Side-chain swaps in a minibinder against a TrpR-like protein

The target is the TrpR-like protein YerC/YecD from Eubacteriales.

Target sequence: MSRIKVKRSEEMDALFQAILTLKDLDECYAFFSDLLTVQEVSAIAQRMQVARLLAEGNTYESIRRQVPVSSSTITRINTELRYGSGGYQMVLERIYPNQTPSQPSE

Starting binder sequence: MTERERRRREALRRAREGGEAEKERIINAEAAANQDHIEQIYEDYLRRGDDGDYDEYEARIDAAADAFDRLVEEIDRAD

Computed backbone of the complex, before any changes:
Amino acid sequence: MSRIKVKRSEEMDALFQAILTLKDLDECYAFFSDLLTVQEVSAIAQRMQVARLLAEGNTYESIRRQVPVSSSTITRINTELRYGSGGYQMVLERIYPNQTPSQPSE
Amino acid sequence: MTERERRRREALRRAREGGEAEKERIINAEAAANQDHIEQIYEDYLRRGDDGDYDEYEARIDAAADAFDRLVEEIDRAD
């Protein structure tokens, strides 16, 4: 069963289409700086950092020391990594190809 | 007493008796146990198929996450 929680709508499509037009980091910084507060962008970036650290095999305590997030936030992100839509895994594999835990034969 | 309550009491007892290295080991062990619990919640949801209630599933995940967060806070404060 798919676990895509965000329902399709014209508003959501418009947002994601706008994001899909962004060509580089400069454009991302410009758009997200206008769209969100600094606090909102920082919180989203922290969630990406936690997902990355979990995918690298870091422990909860190690992550708590590196990122100022609650243990419940780490738990929810780990749940999505393991049982979600695959969205975290998809993006992390594209931007951090060495983050996926390697089997010894890899 | 529930299994989860027994684990909480034991974790706090050990955190009070140990130092920071022991607290770290306890938090990591309780995180692993919580993930096992979350896996069971997920498998229960999958097993129900069309009868599954996504809102109930999400509420159970949230409750497990919140309970673990409270335990971590107590461990951090333990002397």

All structures and effects on binding described here are computed predictions, not laboratory measurements.

The first variant makes the swap Q35R in helix 2 of the binder, and predicted binding is weaker. Gln35 hydrogen-bonds to target Tyr60 and rests against target Asn78. Arginine does neither, and it brings a positive charge close to target Arg82, so repulsion probably adds to the cost. The starting design remains the baseline, the best design so far, on which each variant is built.

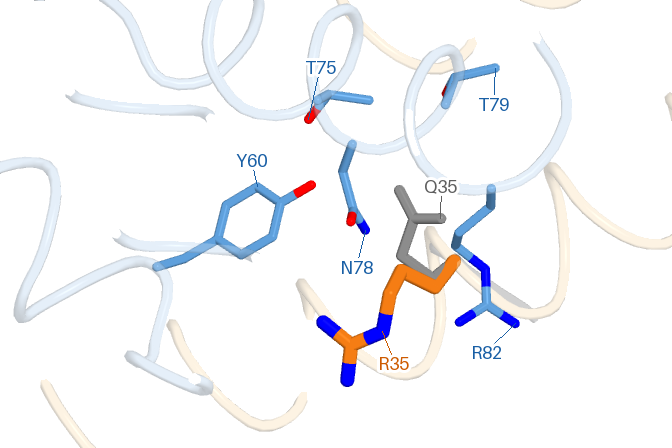
Q35R, with the old side chain in gray, the new one in orange, and target residues including Tyr60, Asn78 and Arg82 in blue. Dashes in these pictures mark polar contacts in a single prediction; a bond that most other predictions lack is treated as absent in the text.

N28D, also in helix 2, leaves predicted binding about the same. Like asparagine, the similarly shaped aspartate lies against target Thr59 and hydrogen-bonds to the backbone of target Glu61. Nearby, binder Gln35 trades its bond to target Tyr60 for contact with target Arg82. The swap is not kept.

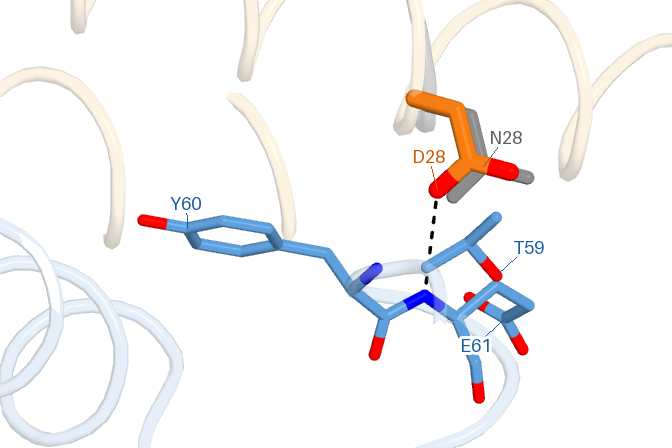
N28D beside target Thr59, Tyr60 and Glu61.

Pairing Y57Q with D66N in helix 3 is predicted to weaken binding. Binder residue 57 only grazes the target in either form, whereas Asp66 has a salt bridge to target Arg76 that neutral asparagine cannot make. Binder Glu58 picks up a bridge to that arginine, but binder Ile61 loses its packing against target Thr79. Either swap could be responsible, and both are dropped.

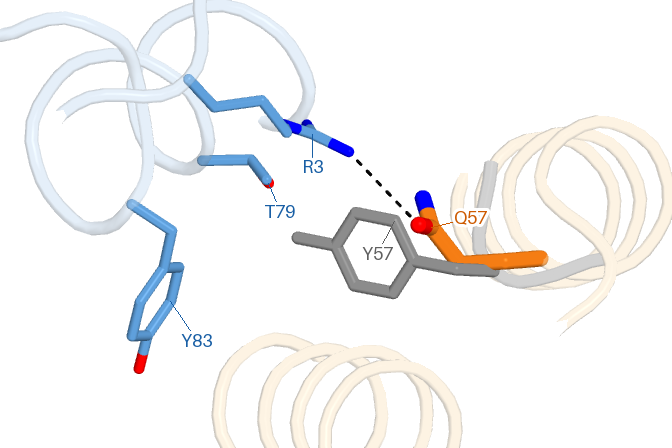
Y57Q with target Arg3, Thr79 and Tyr83.

With E58W and A65M, predicted binding is far weaker. In the baseline, binder Glu58 forms a salt bridge with target Lys5, and binder Ala65 nestles against target Ser72, Thr75 and Arg76. The variant cannot be placed reliably on the target, so its contacts are unknown. A lost charge pair and crowding at the alanine's site are both plausible causes.

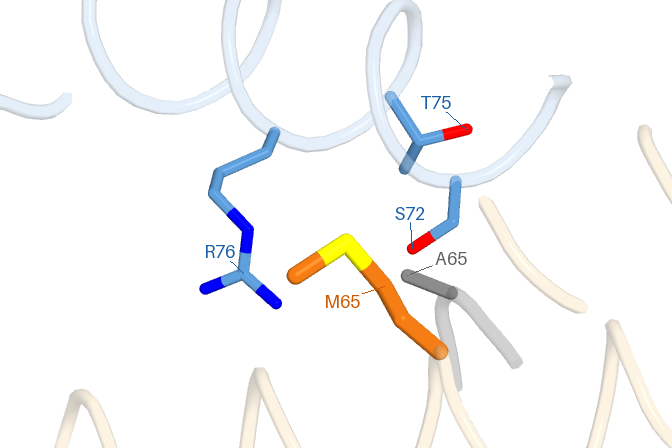
A65M among target Ser72, Thr75 and Arg76.

The single swap I61Y is expected to reduce affinity sharply. Ile61, in helix 3, sits against target Thr79, and with tyrosine there the model finds no trustworthy arrangement of the complex. A long aromatic side chain may simply not fit the space that isoleucine fills. The baseline stands.

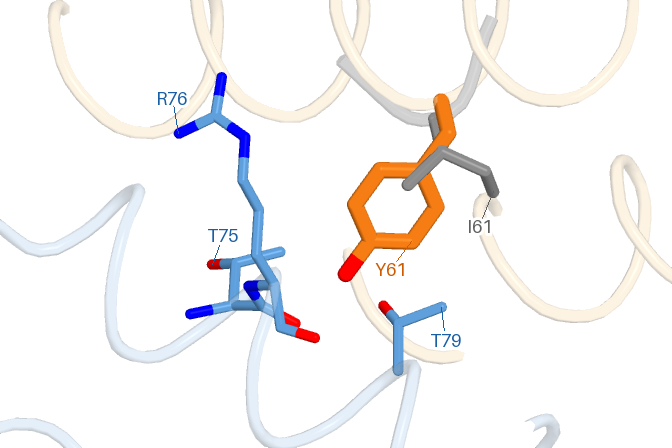
I61Y laid onto the earlier design's pose, with target Thr75, Arg76 and Thr79.

The next variant combines E24A with N28D and is predicted to strengthen binding. Alanine gives up the salt bridge from binder Glu24 to target Arg65 but still touches target Glu61. Binder Asp28 keeps the asparagine's contacts and adds hydrogen bonds to target Thr59 and the backbone of target Tyr60. Since N28D alone made no clear difference, E24A seems to matter, by itself or in partnership. Removing a bulky acid beside target Glu61 may let the aspartate settle in. Both swaps enter the baseline.

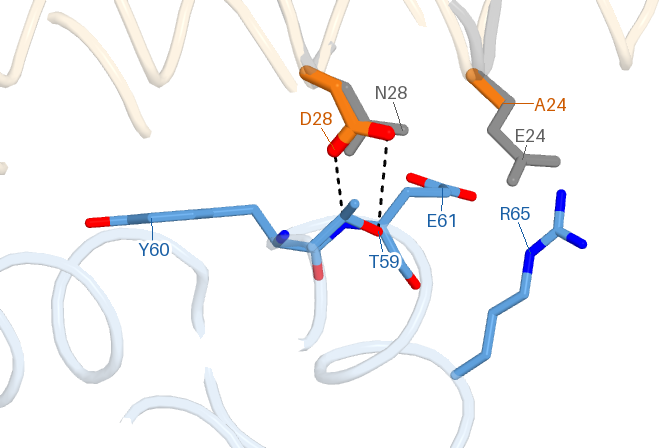
E24A and N28D with target Thr59, Tyr60, Glu61 and Arg65.

D28R together with A65D makes predicted binding much weaker, and the binder's position becomes uncertain. Arginine cannot accept hydrogen bonds from the target backbone as Asp28 can, while aspartate puts a charge where the small Ala65 was closely packed. Either could be disruptive, even with positive target Arg76 near the new acid, and neither is kept.

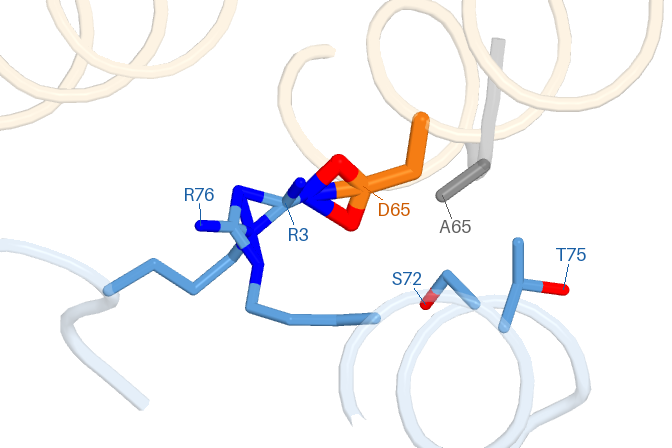
A65D with target Arg3, Ser72, Thr75 and Arg76.

I38T, in helix 2, is predicted to weaken binding greatly. Isoleucine presses against target Thr79, but the smaller, more polar threonine only brushes it and target Thr75. Binder Ile61 also loses its hold on target Thr79, which suggests that the two isoleucines form a shared nonpolar patch across helices 2 and 3. Ile38 stays.

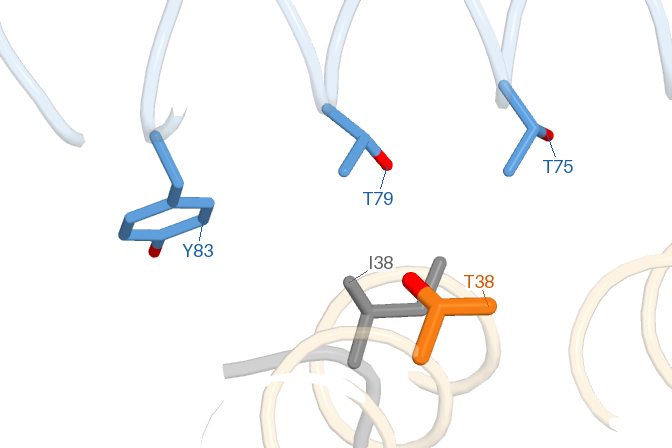
I38T near target Thr75, Thr79 and Tyr83.

A variant carrying I38L and D69T is expected to reduce affinity substantially. Leucine is as hydrophobic as isoleucine but branches differently, and it makes only glancing contact with target Thr79. In helix 3, Thr69 retains Asp69's hydrogen bond to the backbone of target Ser72 but loses the bonding to target Ser71. The loosened packing echoes I38T and hints that shape matters at binder position 38, though the swaps are not separated here.

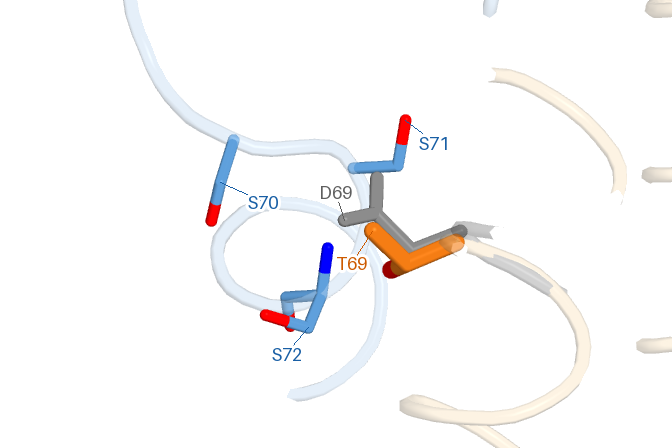
D69T beside target Ser70, Ser71 and Ser72.

With D69S alone, predicted binding is essentially unchanged. Serine stays in contact with target Ser71 and Ser72 without the aspartate's hydrogen bonds. Those bonds apparently bring little net benefit, perhaps because a carboxylate must shed water to form them. The baseline keeps Asp69.

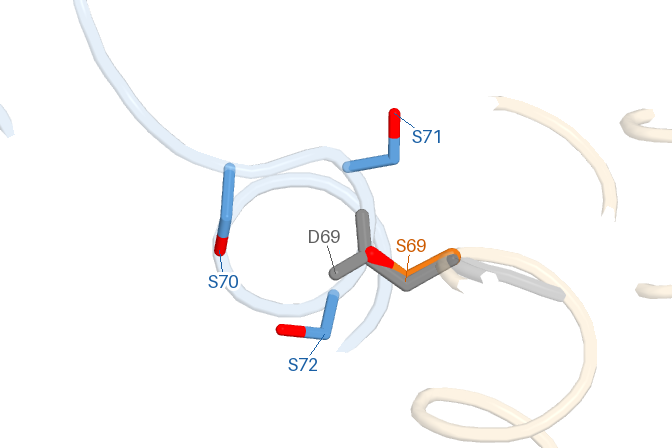
D69S beside target Ser70, Ser71 and Ser72.

Introducing I27R and D69E is expected to enhance affinity. Where binder Ile27 hardly reaches the target, arginine lies along target Tyr60, Glu61 and Arg64 and forms a salt bridge with that glutamate, despite the like charge of Arg64. Binder Glu69 fits against target Ser71 and Ser72 and hydrogen-bonds to the latter's side chain. Binder Asp28 also shifts its packing from target Thr59 to Glu61. The arginine's reach is an attractive explanation, but the credit belongs to the pair, and both join the baseline.

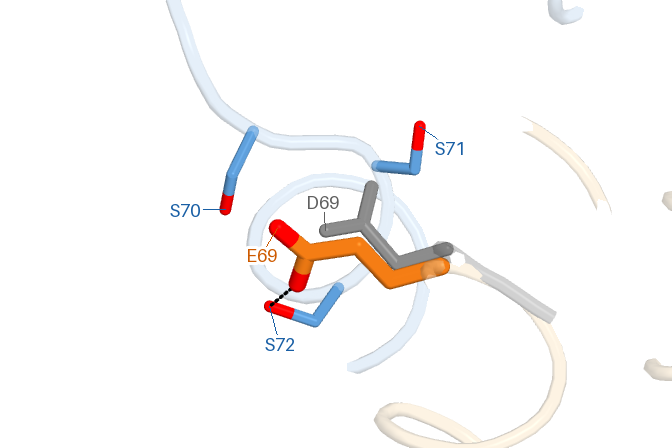
D69E with target Ser70, Ser71 and Ser72.

Predicted binding is far weaker after A24N. Asparagine touches target Glu61 just as alanine does, but its neighbors change: binder Arg27 comes away from target Tyr60, and binder Asp28 loses its bond to that residue's backbone. A larger side chain here may keep this stretch of helix 2 from seating closely, so Ala24 remains.

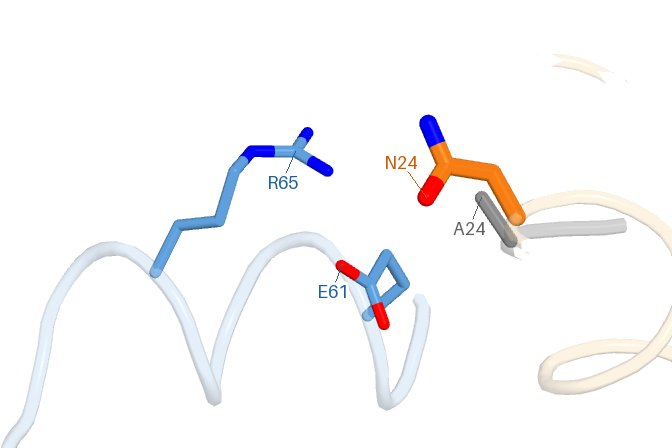
A24N near target Glu61 and Arg65.

A24T combined with the reversion E69D is predicted to weaken binding. Threonine only skims target Glu61, binder Arg27 again leaves target Tyr60, and binder Asp28 loses its bonds to the backbone of both target residues. Binder Asp69 regains bonds to the backbone of target Ser71 and Ser72. The pattern fits a preference for alanine at position 24, although E69D may contribute. Neither swap is adopted.

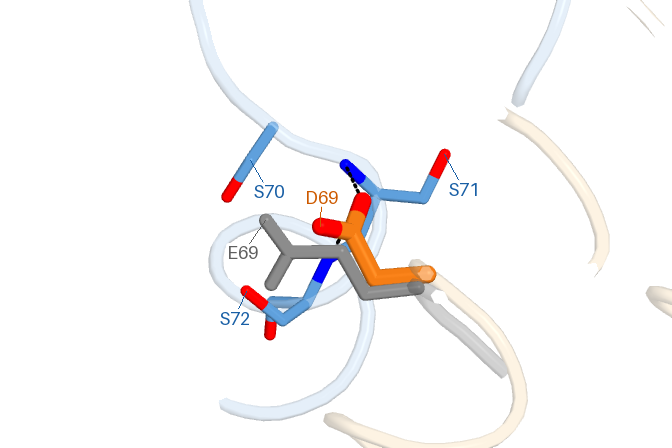
E69D with target Ser70, Ser71 and Ser72.

The swaps R27M and D66E are together expected to reduce affinity. Methionine keeps contact with target Arg64 but gives up the packing on target Tyr60 and the salt bridge to target Glu61. Binder Glu66 has the same charge as Asp66, yet loses the bridge to target Arg76 and finds no lasting partner. Whichever loss matters more, preserving a charge does not guarantee preserving its salt bridge.

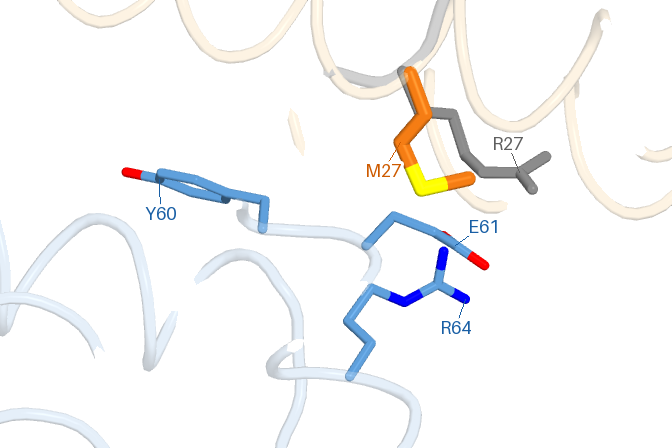
R27M with target Tyr60, Glu61 and Arg64.

For N34Q with E39L, both in helix 2, predicted binding is much weaker. The local contacts do not explain it: Gln34 meets target Thr75 more fully than asparagine does, and Leu39 lies against target Tyr83 as glutamate does. The cost may arise farther away, where binder Tyr42 moves from target Tyr83 to Arg3 and binder Tyr54 parts from target Arg3 and Lys5. The baseline holds.

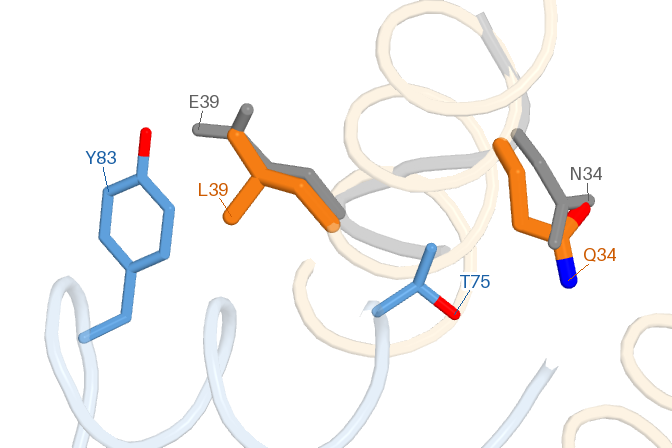
N34Q and E39L with target Thr75 and Tyr83, the old binder laid onto the new pose.

D28I plus Y42I is predicted to weaken binding severely, leaving no dependable model of the complex. Isoleucine's side chain cannot reproduce the bonds from binder Asp28 to the backbone of target Tyr60 and Glu61. It also lacks the broad ring that binder Tyr42 sets against target Tyr83. Either loss may be to blame, and both swaps are discarded.

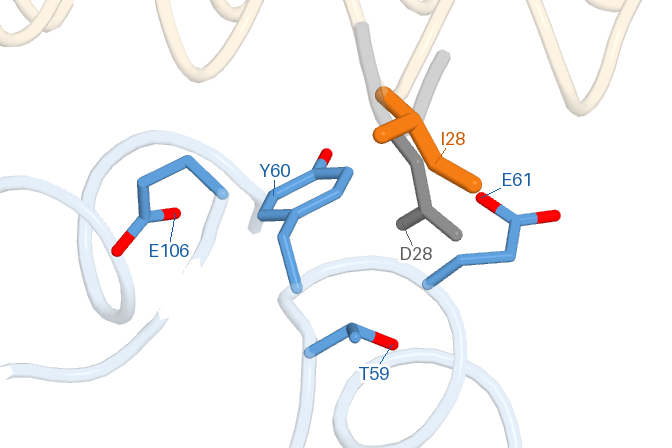
D28I with target residues including Thr59, Tyr60 and Glu61.

With Q35M, predicted binding is stronger. In the current baseline, Gln35 touches and hydrogen-bonds to target Asn78. Methionine forgoes the bond but packs against both target Asn78 and Arg82. A flexible, uncharged side chain can plausibly lie along the hydrocarbon stem of Arg82, whereas the arginine tried earlier met a like charge. Met35 becomes part of the baseline.

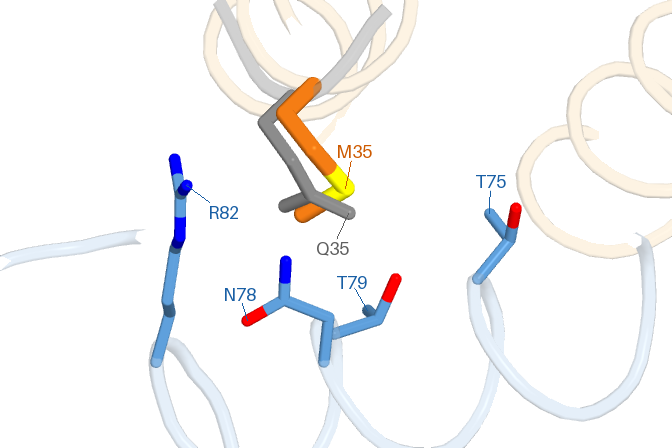
Q35M with target Thr75, Asn78, Thr79 and Arg82.

A31L with E58L is expected to reduce affinity. Binder residue 31 contacts target Tyr60 as either alanine or leucine, so the extra bulk finds no new partner. Binder Leu58 still touches target Lys5 but cannot form the glutamate's salt bridge. That loss is a likely contributor, though crowding at position 31 is also possible. Neither swap is kept.

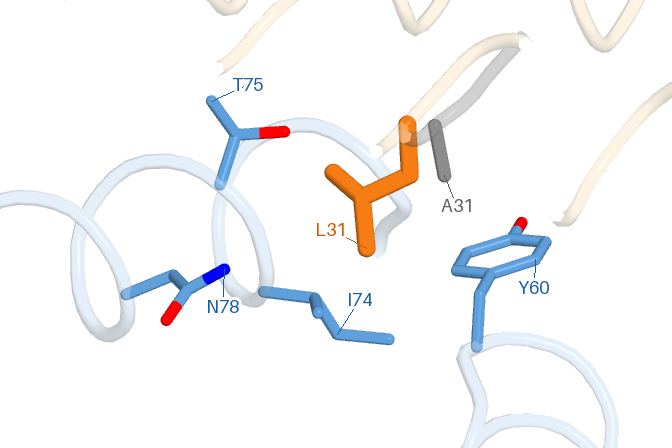
A31L with target Tyr60, Ile74, Thr75 and Asn78.

The best design overall carries E24A, I27R, N28D, Q35M and D69E, and its predicted binding is far stronger than that of the starting design.

Final binder sequence: MTERERRRREALRRAREGGEAEKARIRDAEAAANMDHIEQIYEDYLRRGDDGDYDEYEARIDAAADAFERLVEEIDRAD

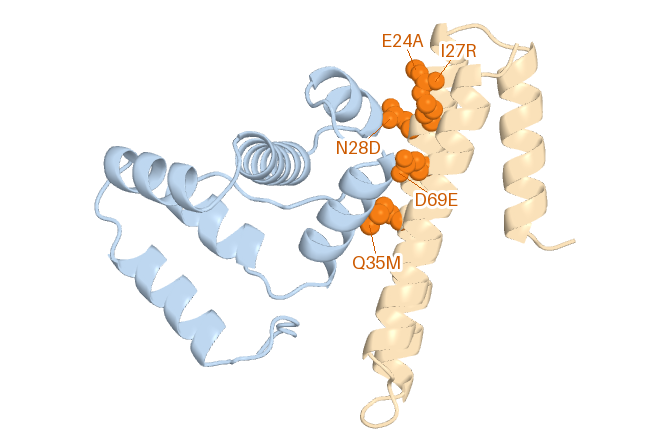
The final complex, with the target in pale blue, the binder in pale orange, and side chains that differ from the start as orange spheres.

Against this target, the predictions favor a close fit along binder helices 2 and 3. Around target Tyr60 and Glu61, they favor a small alanine at binder position 24, a long, positive arginine at 27, and an aspartate at 28 to accept backbone hydrogen bonds. Binder position 35 does best with uncharged methionine against target Asn78 and Arg82, and positions 38 and 61 with isoleucine against target Thr79.

Evidence from paired swaps is less direct, but it supports keeping binder Ala31 and Ala65 small, binder Tyr42 aromatic beside target Tyr83, and binder Glu58 and Asp66 as acidic partners for target Lys5 and Arg76. Binder position 69 tolerates serine, though the best design has glutamate there, facing target Ser71 and Ser72. The predictions argue against a positive charge beside target Arg82, added bulk at binder positions 24 and 61, loosened packing at 38, and swaps that break the salt bridges of helix 3.